The site on KhpA, a bacterial RNA-binding protein, posed a mixed chemical problem. A binder had to meet the exposed backbone of a β-strand, a neighbouring helix carrying both greasy and basic side chains, and loops rich in charge. The binder here was a nanobody, and the effect of each mutation was judged by computer, so all structures and outcomes were predictions rather than measurements.

Target sequence: MTTTSSGLVTMLETLVKAFVDHPDSVQASEGSRLDALVVELKVDPEDLGRVIGRQGRTARALRTLVGLAGQKTGKRIILQILE

Starting nanobody: QVQLQESGGGLVQAGGSLRLSCAASGSVSSDDDYGWYRQAPGKQRELLASIDGSGSTEYADSVKDRFTISRDNAKNTVYLQINSLKPEDTAVYYCNSLKPLSPVIALAYWGQGTQVTVSS

This is the structural model for those sequences.
């Protein structure tokens, strides 16, 4: 991936750290599957509900932002959340 | 919530075979997807094979002739049969599980890995 991918990881980490109770546990990374860019987001298990949000609304918002930031890759963007 | 434990790795001579196992426990479901990955020193972790809740499989081109993924839902165990091993297959092999929240968002879990070493 090009250098624009590292900006995506930094953006996601910074945003999530701003609204969780355990910001030091927040780690983001990116990887590849065949035709997809996989963005992994690790959070403290106690913050999982906050990251997913009511009816998944927060997770969908995070995915939308990741998708926009990764749009120039031309790949399908998948968000994976780890606890 | 999901714990994954890989086993079955070890030292094997080139041309040999191993069967890797991934035992899943915790809040497992037959709808969960599983994958096997490997990572050699200094390289990125690469997807080898995946199997979804319906039993549908996908393989990386580099291994599709030699590796077979399968699952036993009664035992919550996923297997990777790895045949015709080459020294280049030397790596730590990881099991991964996904609980989909949508087609593009999932909860992901990783095992600790099992070492496979192929001698010439």
């Amino acid at each position: 991936m090009t250098t624009t991918s590292s900006g995506l990881v930094t953006m996601l980490e910074t945003l999530v750290k701003a609204f969780v109770d355990h910001p030091d546990s927040v780690q983001a990374s990116e990887g590849s599957r065949l035709d997809a860019l996989v963005v992994e987001l690790k959070v403290d298990p106690e913050d999982l509900g906050r990251v997913i949000g009511r009816q998944g609304r927060t997770a969908r918002a995070l995915r939308t932002l990741v998708g926009l930031a990764g749009q120039k890759t031309g790949k399908r963007i998948i968000l994976q959340i780890l606890e | 919530q999901v714990q994954l434990q890989e086993s079955g790795g070890g030292l094997v001579q080139a041309g040999g075979s191993l069967r890797l196992s991934c035992a899943a426990s915790g809040s497992v479901s037959s709808d969960d997807d599983y994958g096997w990955y490997r990572q050699a020193p200094g390289k990125q972790r690469e997807l080898l094979a995946s199997i979804d809740g319906s039993g549908s499989t996908e393989y990386a081109d580099s291994v599709k002739d030699r590796f077979t993924i399968s699952r036993d839902n009664a035992k919550n165990t996923v297997y990777l049969q790895i045949n015709s091993l080459k020294p280049e297959d030397t790596a730590v092999y990881y099991c991964n599980s996904l609980k989909p929240l949508s087609p593009v968002i999932a909860l992901a879990y990783w095992g600790q890995g099992t070492q496979v070493t192929v001698s010439s």

Residues are numbered sequentially along each chain, without an antibody scheme. At the outset, the nanobody's CDR3 loop lay along the target strand, with Val104, Ala106 and Ala108 making backbone hydrogen bonds to KhpA's Leu79 and Ile81. Its Ile105 rested against the target helix at Ala59, Arg60 and Arg63.

The first trial, A108M, made predicted binding far weaker. The nanobody's Ala108 had nestled against target Gln80 and Leu82 while bonding to the Ile81 backbone. With methionine, no reliable complex emerged, suggesting that the longer side chain was hard to accommodate.

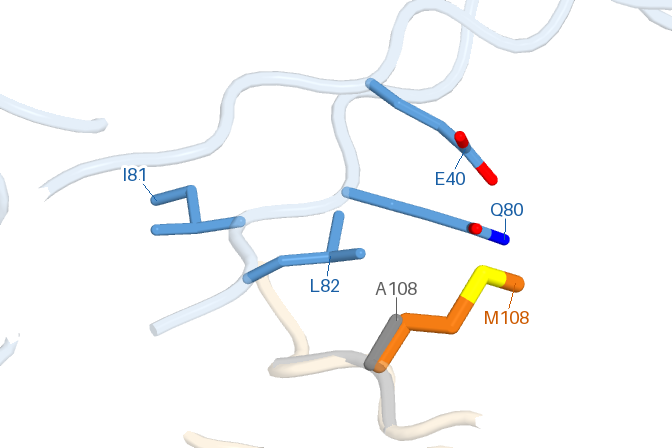
A108M laid onto the earlier pose near target Gln80, Ile81 and Leu82, with the old side chain gray, the new one orange and target residues blue. Here and below, any dashes link polar atoms that lie close in one sampled model; the discussion ignores those that don't recur across predictions.

E58K/L101M/V104N raised predicted affinity and became the current lead. In CDR3, Asn104 kept valine's contacts with target Arg63 and Leu79 and added a hydrogen bond to Arg76, while Met101 turned a glancing touch on target Ile52 into packing. In CDR2, Lys58 gave up glutamate's contact with KhpA's Leu34. Either CDR3 gain could have helped, but neither was tested alone.

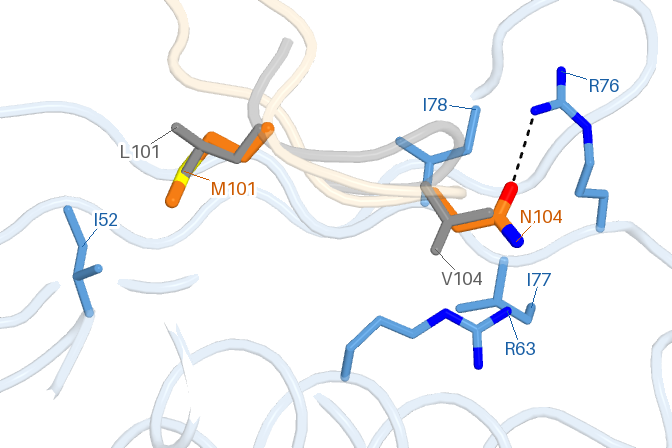
V104N and L101M with target Ile52, Arg63 and Arg76.

With A108M/Y109F, predicted affinity fell sharply. Met108 kept alanine's contacts and reached target Glu40, while Phe109 lost tyrosine's faint touch on target Glu83. The nanobody's Leu47 also left KhpA's Arg33. Given the first trial, methionine was the likelier cause.

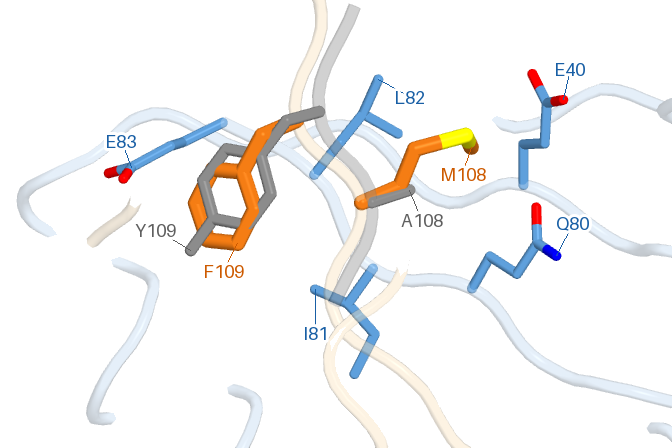
A108M/Y109F with target Glu40, Gln80, Leu82 and Glu83.

A106P gave much weaker predicted binding, and no trustworthy pose. Ala106 had hydrogen-bonded through its backbone to target Leu79 and Ile81. Proline lacks an amide hydrogen, so it probably interrupted this strand pairing.

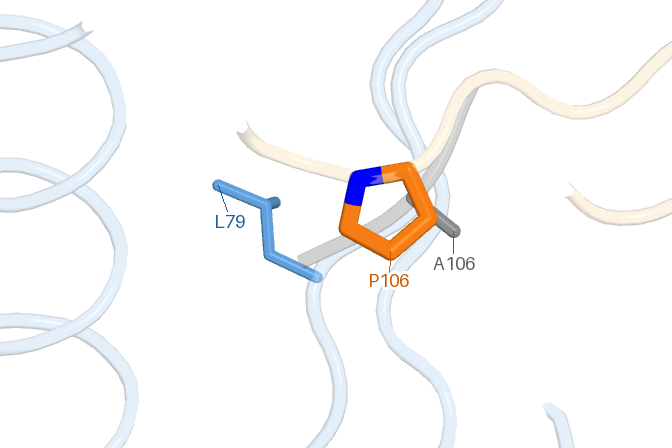
A106P laid onto the earlier pose beside target Leu79.

K58Y/Y109E lowered predicted affinity greatly. Lys58 had held no stable contact and Tyr109 had only grazed target Glu83. The variant could not be placed with confidence, though repulsion between Glu109 and that acidic residue was a plausible cause.

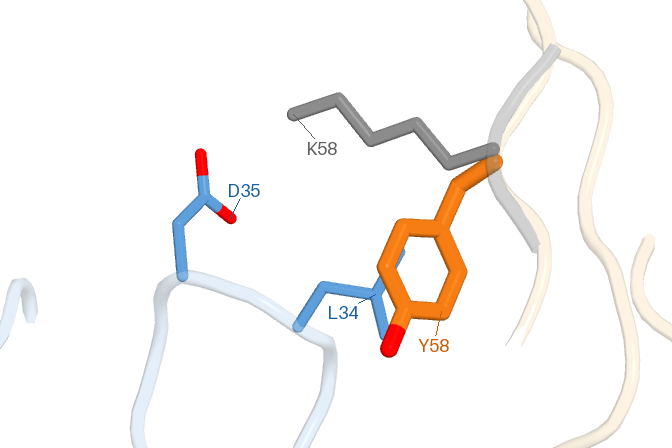
K58Y laid onto the earlier pose near target Leu34 and Asp35.

Predicted binding was stronger with A106Y, which was carried forward. Tyrosine preserved both backbone links and laid its ring against target Ile78, apparently covering a hydrophobic surface that alanine was too short to reach.

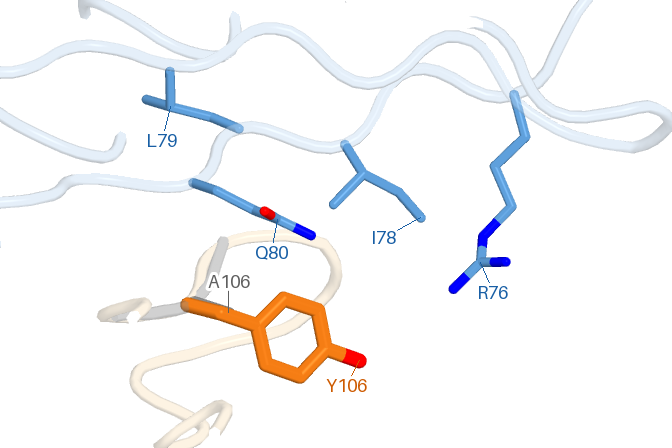
A106Y with target Arg76, Ile78, Leu79 and Gln80.

I105V/L107I/A108D brought a large drop in predicted affinity and left the pose uncertain. The original residues had packed against the target helix, Ile81, and the Gln80/Leu82 pair, respectively. Shortening the first, reshaping the second or placing a charge beside leucine could each have been costly.

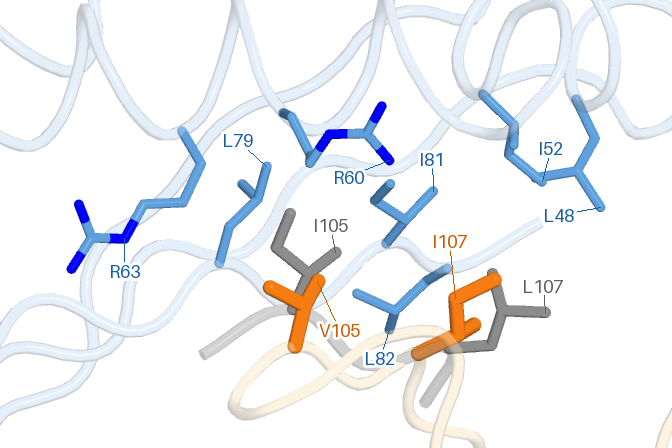
I105V and L107I laid onto the earlier pose near target Arg60, Arg63 and Ile81.

P103A/Y106A weakened predicted binding. Position 103 made no lasting contact with either side chain, whereas the return to Ala106 removed the packing on target Ile78, consistent with the ring's earlier benefit.

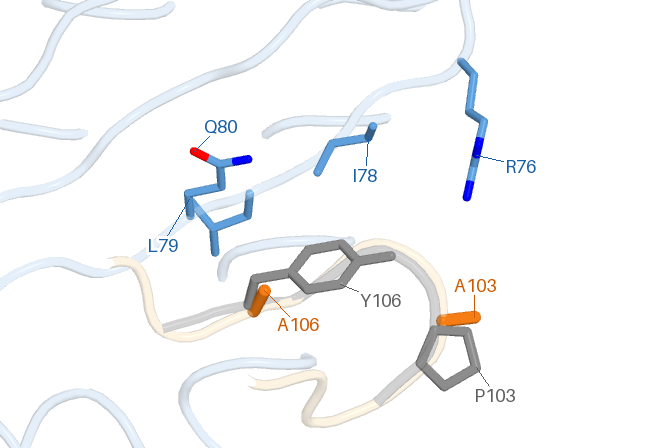
P103A/Y106A with target Arg76, Ile78, Leu79 and Gln80.

For A108I, predicted affinity was lower. Isoleucine met the same target residues as alanine, Gln80, Ile81 and Leu82, so the contacts offered no explanation. Together with methionine, it hinted that extra bulk was unwelcome here.

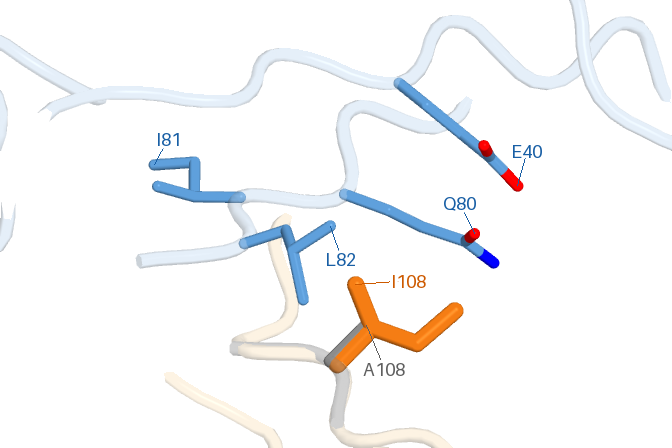
A108I with target Glu40, Gln80, Ile81 and Leu82.

M101F left predicted binding essentially unchanged, and methionine stayed. Phenylalanine kept the contact with target Ile52 and added Gly56, but either hydrophobic side chain seemed adequate.

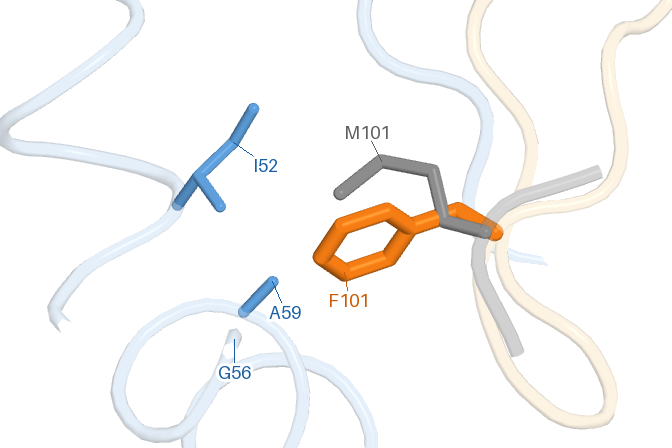
M101F with target Ile52, Gly56 and Ala59.

Y109R increased predicted affinity and joined the current lead. Tyr109 had by then been hydrogen-bonded to KhpA's terminal Glu83, and arginine bonded to that residue's backbone. The nanobody's Ala108 also gained a backbone bond to Glu83, its Trp110 a hydrogen bond to Glu40, and its Asn104 packing on Arg63. A positive charge probably suited this acidic end of the strand, although no salt bridge appeared.

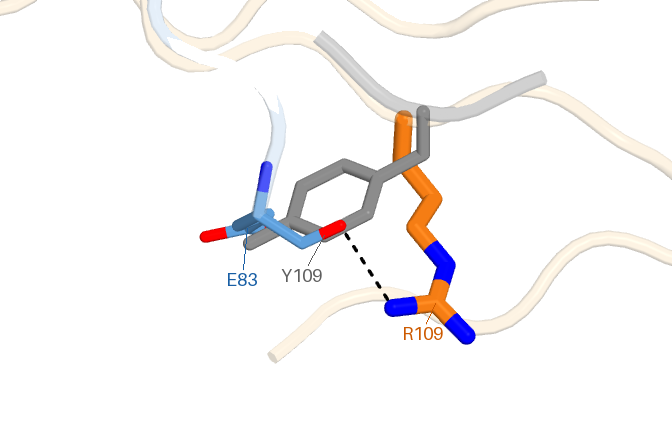
Y109R with target Glu83.

S30K/S50E strengthened predicted binding, and both mutations were retained. Ser50 had scarcely reached target Arg33. Glu50 formed a salt bridge with it, packed against it and Leu34, and hydrogen-bonded to the Leu34 backbone. Around it, the nanobody's Asp33 paired with Arg33, Tyr37 bonded to the target's Ser32 backbone, and Leu47 met Leu34. Position 30 had no steady contact before or after, making glutamate the probable, though unisolated, contributor.

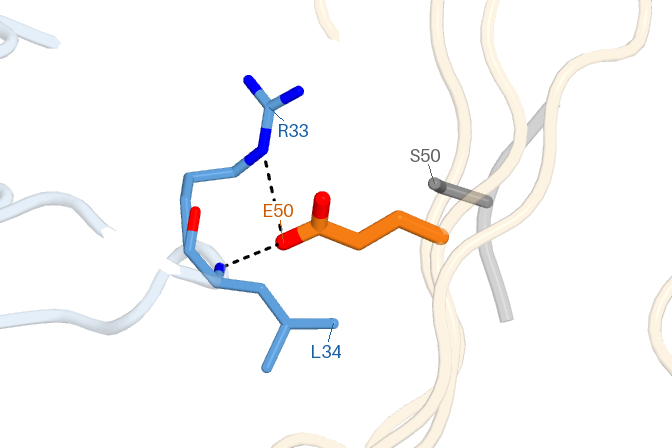
S50E with target Arg33 and Leu34.

Under E50S/Y106P, predicted binding was far weaker, with no dependable pose. The pair removed the acid facing target Arg33 and the ring on Ile78, and again put proline into the paired backbone.

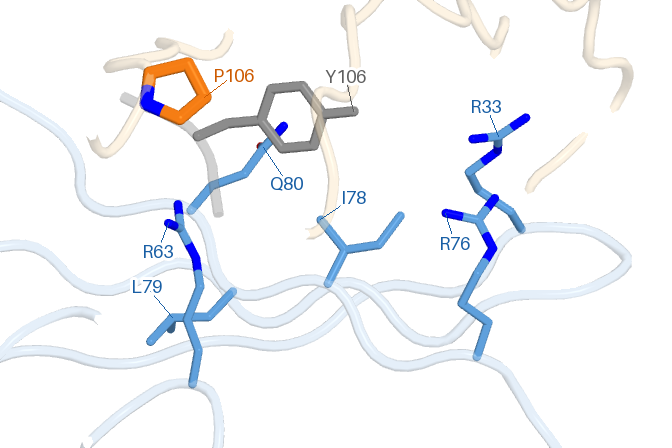
Y106P with target Arg76, Ile78, Leu79 and Gln80.

Y106W reduced predicted affinity. Tryptophan kept tyrosine's backbone bonds and its packing on target Ile78, but the nanobody's Asn104 lost touch with Ile78. The larger ring may have crowded its neighbour.

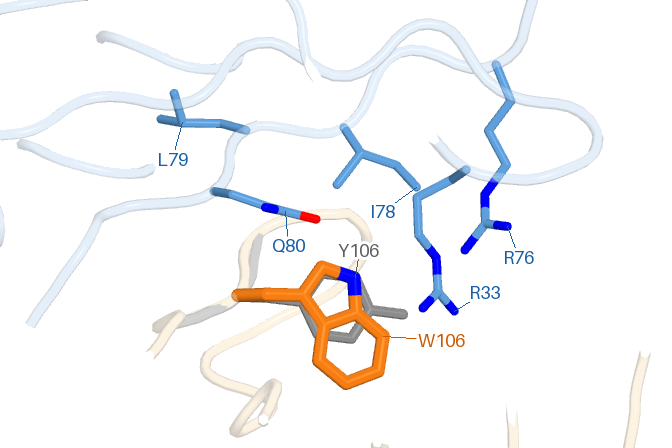
Y106W with target Arg76, Ile78 and Gln80.

Y106K made predicted binding weaker. The backbone bonds survived, but packing on target Ile78 vanished, as did several polar links to the target's Ser32–Leu34 loop. Lysine was presumably a poor substitute for a flat ring.

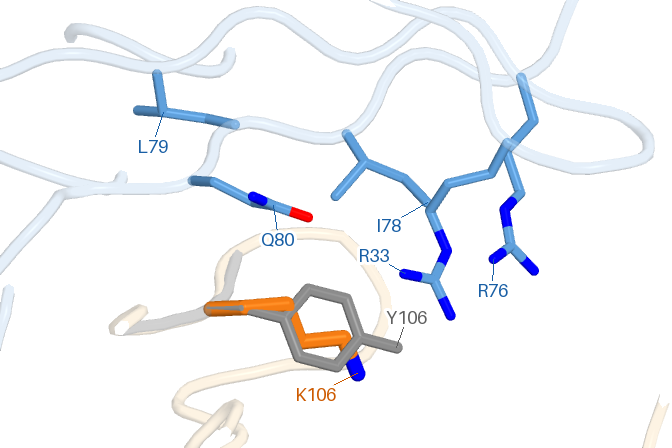
Y106K with target Arg33, Arg76 and Ile78.

Predicted affinity was much lower after Y106V. Valine retained the backbone bonds and touched target Ile78 and Gln80, while the nanobody's Gln1 and Asn104 lost contact with Glu83 and Ile78, respectively. These modest shifts did not explain so large a loss.

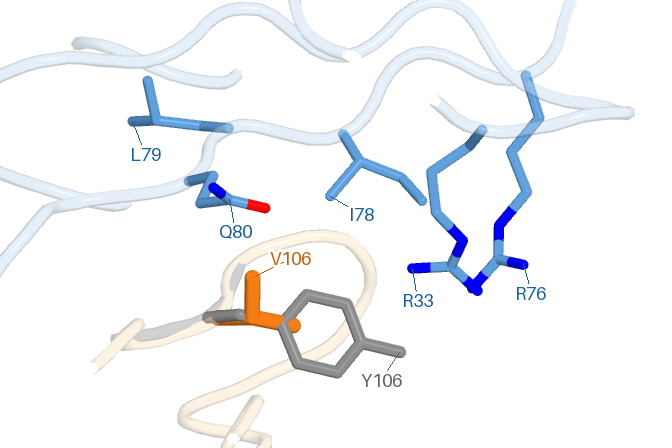
Y106V with target Ile78, Leu79 and Gln80.

L98G/I105N/L107F weakened predicted binding severely, and no convincing complex formed. Leu98 had packed on target Arg33 and Gln80, Ile105 on the helix, and Leu107 on Ile81 and Glu83. One hydrophobic side chain was removed, one made polar and one enlarged, so their effects could not be separated.

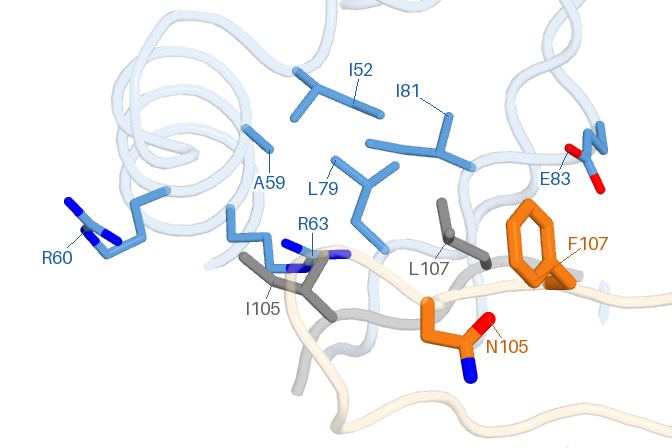
I105N and L107F with target Ala59, Arg60, Arg63 and Ile81.

E50F/A108G/R109E sent predicted affinity steeply down, leaving the pose in doubt. Phe50 could not replace the salt bridge to target Arg33, Gly108 lacked the methyl group that had met Gln80, and Glu109 set like charge beside Glu83. All three may have contributed.

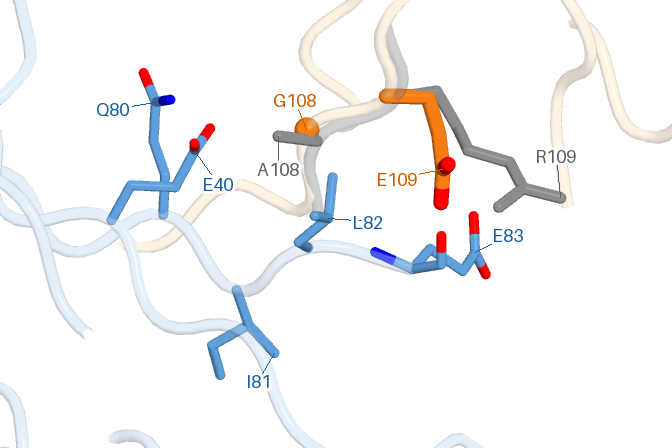
A108G and R109E laid onto the earlier pose near target Gln80, Leu82 and Glu83.

S102D/Y106R/L107V yielded far weaker predicted binding. Asp102 turned serine's slight touch on target Arg60 into a salt bridge, and Pro103 gained a backbone bond to target Arg76. However, Arg106 left KhpA's Ile78 and sat near the like-charged Arg76, Val107 lost Ile81, and polar links to the target's Ser32–Leu34 loop disappeared. These losses apparently outweighed the new bonds.

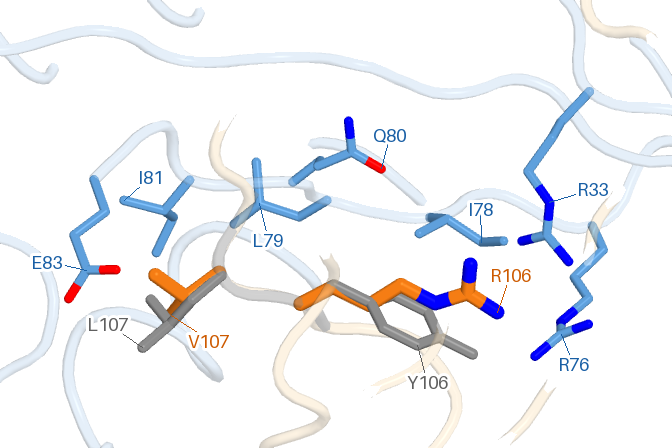
Y106R and L107V with target Arg76, Ile78, Ile81 and Glu83.

The best design overall carried S30K/S50E/E58K/L101M/V104N/A106Y/Y109R. Its predicted affinity was far higher than at the start, and its confidently modelled interface also included a salt bridge from Lys58 to target Asp35.

Final nanobody: QVQLQESGGGLVQAGGSLRLSCAASGSVSKDDDYGWYRQAPGKQRELLAEIDGSGSTKYADSVKDRFTISRDNAKNTVYLQINSLKPEDTAVYYCNSLKPMSPNIYLARWGQGTQVTVSS

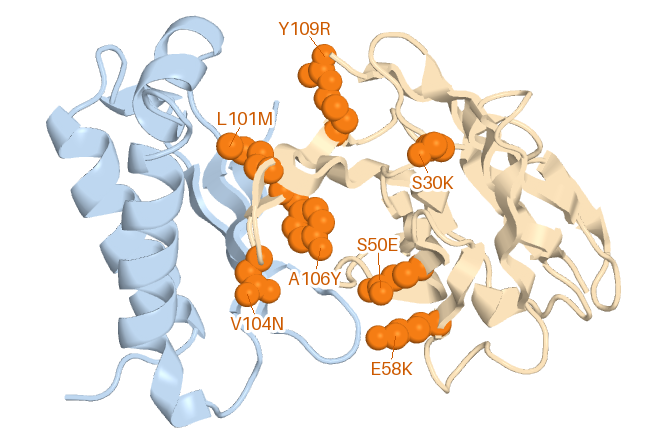
The final complex, with KhpA pale blue, the nanobody pale orange and side chains differing from the start as orange spheres.

The predictions favored a binder whose positions 104, 106 and 108 paired their backbones with KhpA's strand from Leu79 to Glu83. Tyrosine was preferred at 106, over target Ile78, alanine at 108, and arginine at 109, beside target Glu83. Support from combined mutations pointed to an acid at 50 for target Arg33, asparagine at 104 for target Arg76, and retention of the hydrophobic Leu98, Ile105 and Leu107. At 101, methionine or phenylalanine served to cover target Ile52. The predictions disfavored proline, valine, tryptophan or positive charge at 106, added bulk at 108 and, less certainly, an acid at 109.